# Mutations in an antibody Fv against an archaeal winged helix-turn-helix protein

Target, a winged helix-turn-helix domain-containing protein: MTEELVGYISGNRKREQIIQALSNGALEMSKIAKMARMPKRLAIKLLEDLERKELVKADGETYSLTETGIEIENRIRGM

Starting Fv: VH: QVQLQQWGAGLLKPSETLSLTCGVYGESISRYWRSWVRQPPGKRLEWIGEINRRRRTDYHPSLKSRVTISLDMSKNQFSLNLTSVTAADTAVYFCARLGIEGTDSSNPWGQGTLVTVSS VL: DIQMTQSPSFVSASVGDRVTITCRASQGDYNYPAWYQQKPGKAPKLVIYAASNLQSGVPSRFSGSGSGTEFTLTISSLQPEDFATYYCQHDYTTLSFGQGTKLEIK

The site on the target spanned Gly11 to Lys14, a loop carrying Pro39, the helical stretch from Arg41 to Arg52, and the region around Glu61. Numbering is sequential along each chain and follows no antibody scheme.

All structures and effects came from comparing computer predictions, and none was measured. Each variant was built on the current lead and judged against it, and its mutations were carried forward only where stated.

## Light-chain Thr94 to Ala

Light-chain Thr94 to Ala left predicted binding about the same. Both side chains only grazed target Arg41, so the threonine appeared to contribute little.

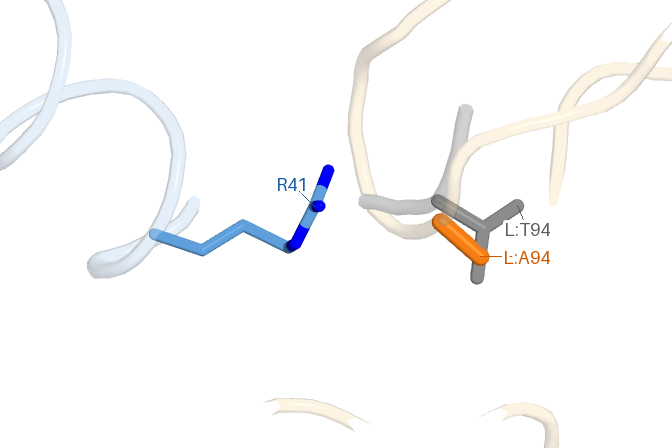
Light-chain Thr94 to Ala beside target Arg41, with the old side chain gray, the new one orange and target residues blue. Each close-up shows one of several predicted models, with close polar atoms joined by dashes; some don't hold up in repeat predictions, and the text doesn't count them.

## Heavy-chain Asn52 to Gln and Gly102 to Asn

Heavy-chain Asn52 to Gln with Gly102 to Asn gave a large predicted loss. Asn52 had hydrogen-bonded to target Glu48, while Gly102 had no steady contact. The variant could not be placed reliably, leaving open whether the longer amide or the lost glycine was responsible.

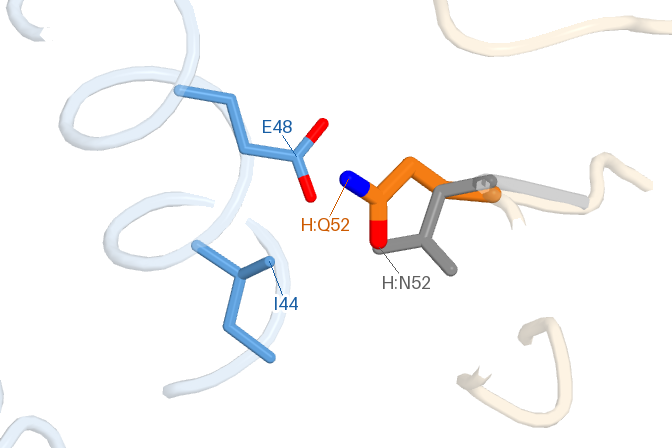
Heavy-chain Asn52 to Gln, overlaid on the earlier pose, with target Ile44 and Glu48.

## Light-chain Thr93 to Ser and Thr94 to Ile

Light-chain Thr93 to Ser with Thr94 to Ile was predicted to boost binding and became the current lead. Ser93 rested against target Pro39 as threonine had, and Ile94 still only brushed target Arg41. These contacts did not explain the gain.

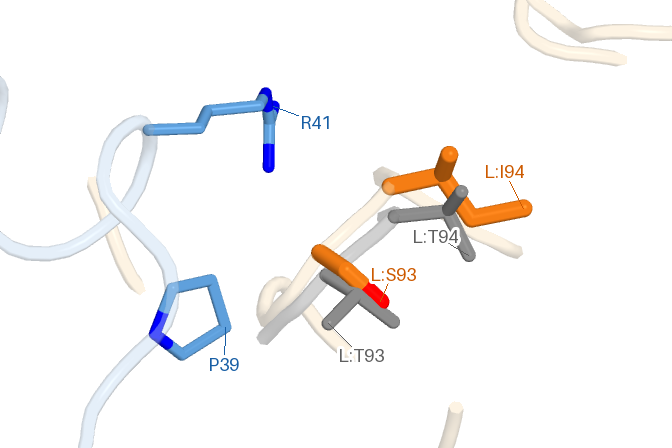
Light-chain Thr93 to Ser and Thr94 to Ile, with target Pro39 and Arg41.

## Heavy-chain Trp33 to Lys and light-chain Asp91 to Glu

For heavy-chain Trp33 to Lys with light-chain Asp91 to Glu, the predicted effect was strongly negative, and no dependable complex emerged. Trp33 had covered target Ile44, Lys45 and Glu48 and hydrogen-bonded to the last, while Asp91 had formed salt bridges with target Arg41 and Lys45. A lysine beside these basic residues may have been repelled, although neither mutation was tested alone.

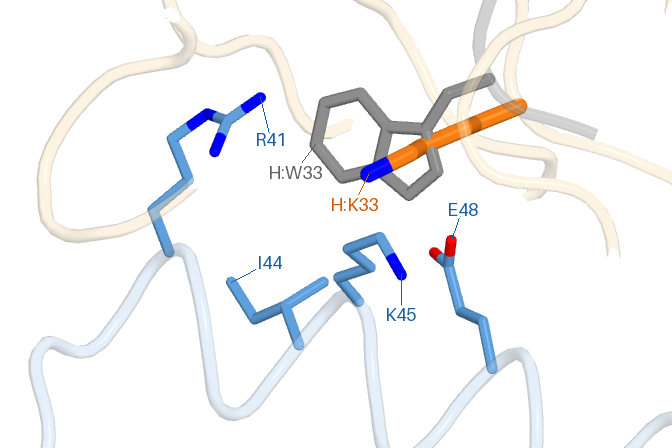
Heavy-chain Trp33 to Lys, with target Arg41, Ile44, Lys45 and Glu48.

## Heavy-chain Glu101 to Asp and light-chain Asn31 to His

Heavy-chain Glu101 to Asp with light-chain Asn31 to His produced a predicted gain, and both were kept. In the preceding lead, Glu101 of CDR-H3 had only skimmed target Asn12. The shorter aspartate hydrogen-bonded to it and formed a salt bridge with target Arg15.

Light-chain position 31 made no steady contact either way, but neighboring Tyr30 shifted toward target Arg13, and CDR-L1 lost contacts with target Lys14. Either mutation could have supplied the gain.

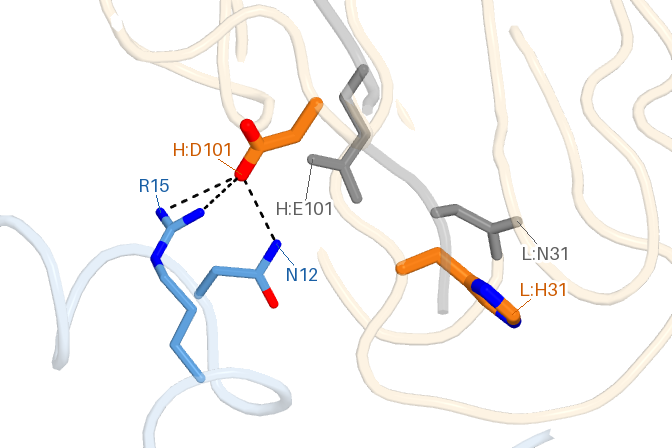
Heavy-chain Glu101 to Asp and light-chain Asn31 to His, with target Asn12 and Arg15.

## Heavy-chain Asp101 to Leu

Heavy-chain Asp101 to Leu made the Fv far less likely to bind, by the model, and left its placement uncertain. Leucine can neither hydrogen-bond through its side chain to target Asn12 nor pair with target Arg15, which probably made it a poor fit for this polar patch.

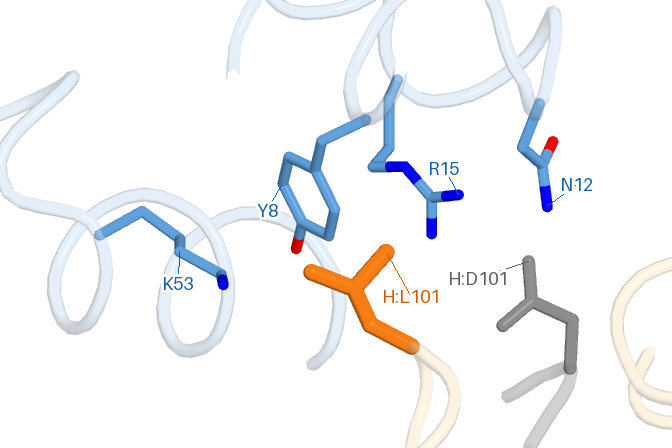
Heavy-chain Asp101 to Leu, overlaid on the earlier pose, with target Tyr8, Asn12, Arg15 and Lys53.

## Heavy-chain Leu98 to Ala and Asp101 to Gly

Heavy-chain Leu98 to Ala with Asp101 to Gly was predicted to diminish binding sharply, with no reliable pose. Leu98 had hardly reached target Lys45. Losing the carboxylate that engaged target Asn12 and Arg15 was again a plausible cause, though either mutation might also have loosened CDR-H3.

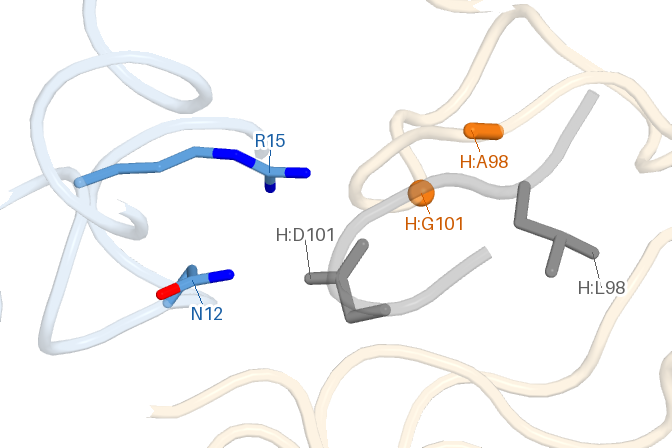
Heavy-chain Leu98 to Ala and Asp101 to Gly, with target Asn12 and Arg15.

## Heavy-chain Asp104 to Glu

Heavy-chain Asp104 to Glu brought a predicted loss. The aspartate had formed a salt bridge with target Lys53, whereas glutamate found no steady partner. Since the charge was unchanged, side-chain length seemed to matter.

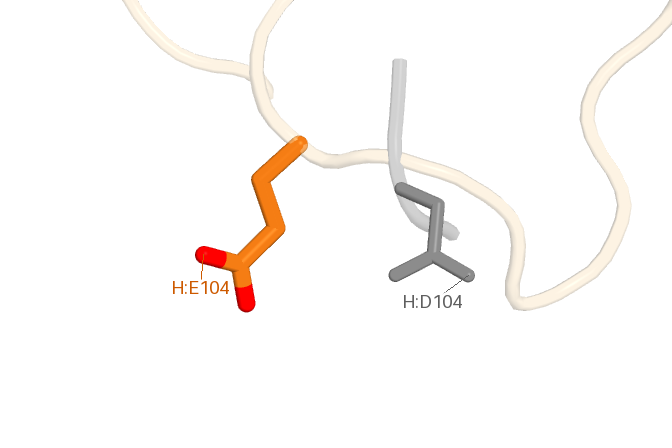
Heavy-chain Asp104 to Glu, with the old binder overlaid on the new pose and no target residue near enough to draw.

## Light-chain Tyr32 to Phe

The predicted effect of light-chain Tyr32 to Phe was negative. This CDR-L1 tyrosine had lain against target Asn12 and Arg13 and hydrogen-bonded to the Arg13 backbone. Phenylalanine merely grazed target Gly11 and Asn12, suggesting that the hydroxyl had held the ring in place.

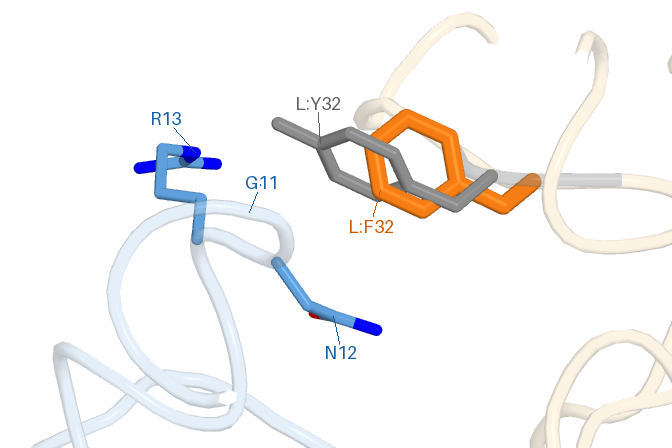
Light-chain Tyr32 to Phe, with target Gly11, Asn12 and Arg13.

## Heavy-chain Arg56 to Leu and light-chain Tyr32 to Phe

Combining heavy-chain Arg56 to Leu with light-chain Tyr32 to Phe caused a large predicted loss and left no trustworthy pose. The pair fared worse than the phenylalanine alone, possibly because Arg56 had supplied a salt bridge to target Glu61.

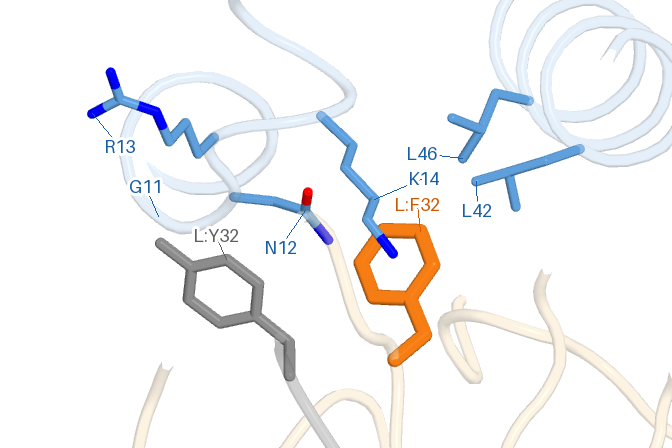
Light-chain Tyr32 to Phe, with target Gly11 to Lys14, Leu42 and Leu46.

## Heavy-chain Trp33 to Ile and Thr103 to Asp

With heavy-chain Trp33 to Ile and Thr103 to Asp, the Fv was much less likely to bind, by the model. Isoleucine lacked the broad ring and the hydrogen-bond donor for target Glu48, and aspartate put a charge where Thr103 had met target Tyr8. The complex was too uncertain to show which mattered more.

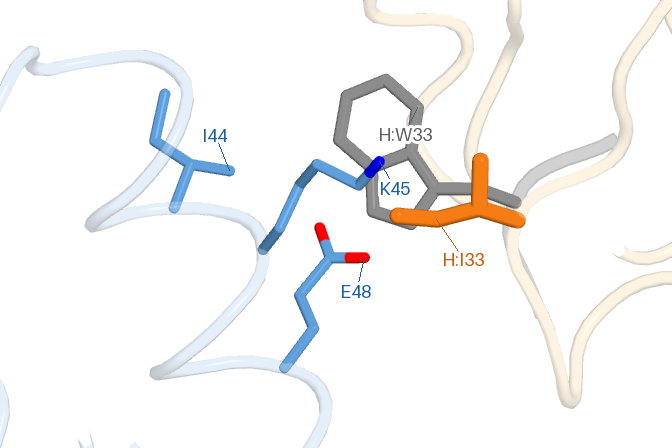
Heavy-chain Trp33 to Ile, overlaid on the earlier pose, with target Ile44, Lys45 and Glu48.

## Heavy-chain Tyr32 to Ile and Glu50 to Asp

Heavy-chain Tyr32 to Ile with Glu50 to Asp was predicted to diminish binding greatly. Ile32 kept little of the tyrosine's packing against target Arg52. Glu50 had bridged target Arg41 and Lys45, but the shorter aspartate reached only Arg41. Heavy-chain Trp33 and light-chain Tyr92 also lost hydrogen bonds, so the disturbance appeared to spread.

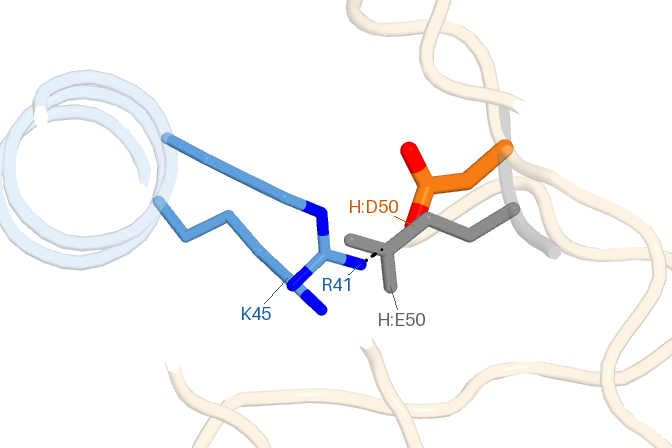
Heavy-chain Glu50 to Asp, with target Arg41 and Lys45.

## Heavy-chain Asp58 to Phe

Heavy-chain Asp58 to Phe gave a predicted gain and entered the current lead. This CDR-H2 position gave up its salt bridge to target Arg41 but still packed against that residue, and now also reached target Ile44. With other acids pairing with the arginine, added nonpolar contact was probably worth more than the charge.

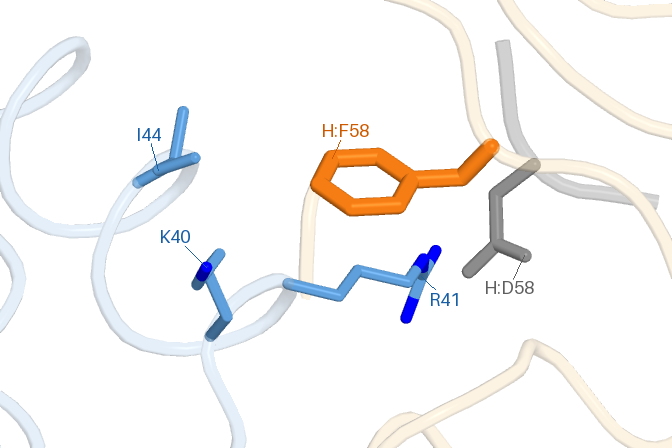
Heavy-chain Asp58 to Phe, with target Lys40, Arg41 and Ile44.

## Light-chain Tyr92 to Arg

The predicted effect of light-chain Tyr92 to Arg was neutral. Arginine preserved the packing against target Pro39 and added target Leu42. The hydrogen bond to target Arg41 came from the binder's backbone and survived, which may explain the tolerance.

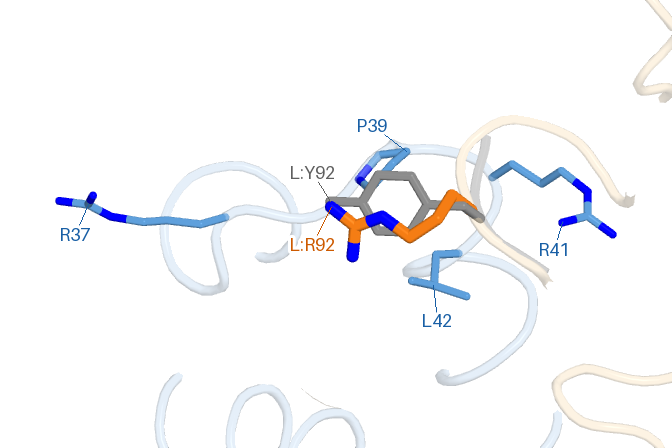
Light-chain Tyr92 to Arg, with target Arg37, Pro39, Arg41 and Leu42.

## Heavy-chain Trp33 to Ile and light-chain Leu95 to Val

Heavy-chain Trp33 to Ile with light-chain Leu95 to Val led to a predicted loss. Ile33 retained target Lys45 but not Ile44 or Glu48, and heavy-chain Glu50 lost its bridge to that lysine. Light-chain position 95 only brushed target Arg41 in either form, making the missing tryptophan the likelier cause.

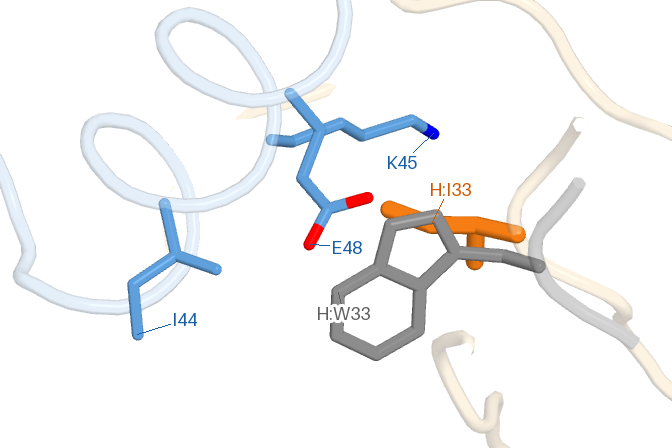
Heavy-chain Trp33 to Ile, with target Ile44, Lys45 and Glu48.

## Light-chain Asp91 to Ile and Tyr92 to Leu

Light-chain Asp91 to Ile with Tyr92 to Leu had a strongly negative predicted effect. Ile91 offered target Arg41 a backbone hydrogen bond in place of a salt bridge. Leu92 packed against target Pro39 and Leu42 but lost its own backbone bond, and several heavy-chain contacts disappeared. Removing an acid from this basic patch plausibly contributed.

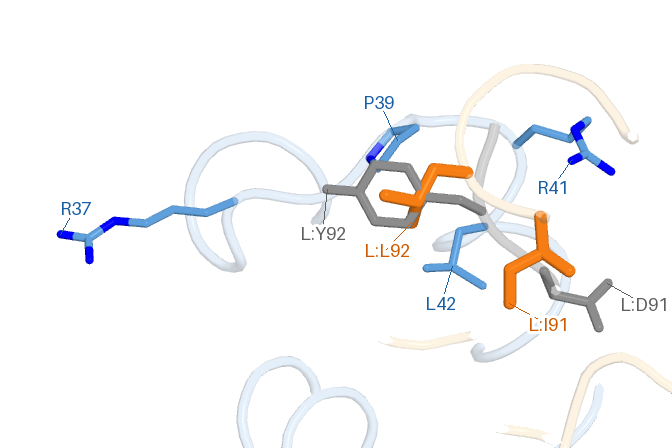
Light-chain Asp91 to Ile and Tyr92 to Leu, with target Arg37, Pro39, Arg41 and Leu42.

## Heavy-chain Arg54 to Lys and light-chain Leu95 to Tyr

Heavy-chain Arg54 to Lys with light-chain Leu95 to Tyr was predicted to diminish binding. The arginine's forked tip had bridged target Glu48 and Glu51, whereas lysine scarcely reached Glu51. Tyr95 gained packing against target Arg41 and a hydrogen bond to target Lys45, but heavy-chain Tyr32, Trp33 and Leu98 each lost a contact. Both the lost bridges and the added bulk may have mattered.

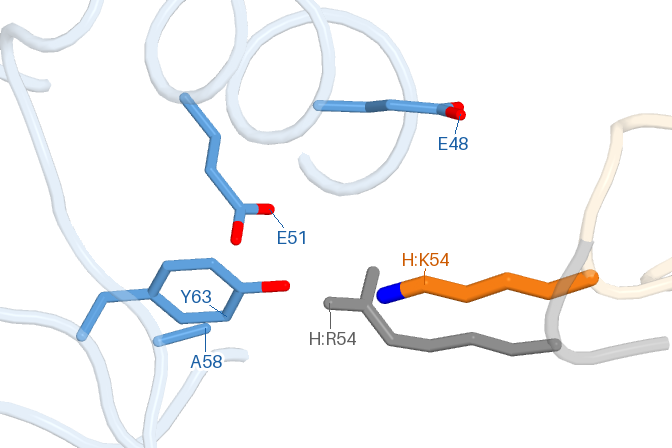
Heavy-chain Arg54 to Lys, with target Glu48, Glu51, Ala58 and Tyr63.

## Final design

The best design overall: VH: QVQLQQWGAGLLKPSETLSLTCGVYGESISRYWRSWVRQPPGKRLEWIGEINRRRRTFYHPSLKSRVTISLDMSKNQFSLNLTSVTAADTAVYFCARLGIDGTDSSNPWGQGTLVTVSS VL: DIQMTQSPSFVSASVGDRVTITCRASQGDYHYPAWYQQKPGKAPKLVIYAASNLQSGVPSRFSGSGSGTEFTLTISSLQPEDFATYYCQHDYSILSFGQGTKLEIK

It carried heavy-chain Asp58 to Phe and Glu101 to Asp, plus light-chain Asn31 to His, Thr93 to Ser and Thr94 to Ile. Its predicted gain over the start was large, and its interface was modelled with confidence.

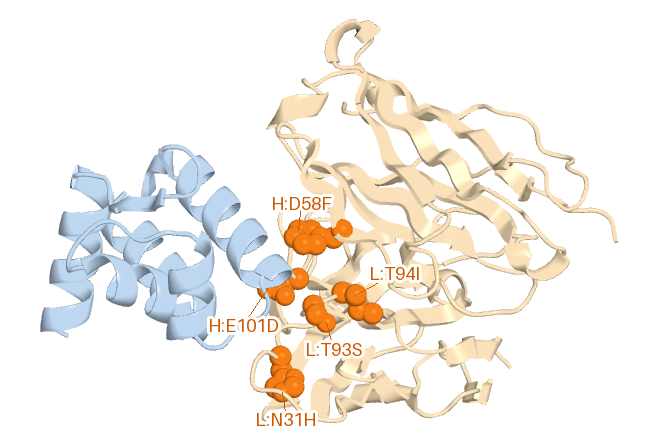
The final complex, with the target pale blue, the binder pale orange and side chains that differ from the start as orange spheres.

## What the predictions favored

The predictions favored charges matched to the target helix. Acids at heavy-chain Glu50 and light-chain Asp91 met the basic patch of target Arg41 and Lys45. Heavy-chain Arg53, Arg54 and Arg56 faced the acidic patch of target Glu48, Glu51 and Glu61.

Aromatic side chains were favored for packing: heavy-chain Trp33 across target Ile44, Lys45 and Glu48, heavy-chain Phe58 against target Arg41 and Ile44, and light-chain Tyr32 with its hydroxyl on the backbone of target Arg13. Aspartate fared best at heavy-chain 101 and 104. The reason remained uncertain, because neither kept its salt bridge in the final model, where the latter sat near the like-charged target Asp49.

Light-chain positions 92 to 94 tolerated some variation. The predictions argued against leucine at heavy-chain 101, glutamate at heavy-chain 104 and phenylalanine at light-chain 32. On the weaker evidence of paired mutations, they also argued against replacing heavy-chain Trp33, Asn52, Arg54 or Arg56, or altering heavy-chain Glu50 and light-chain Asp91.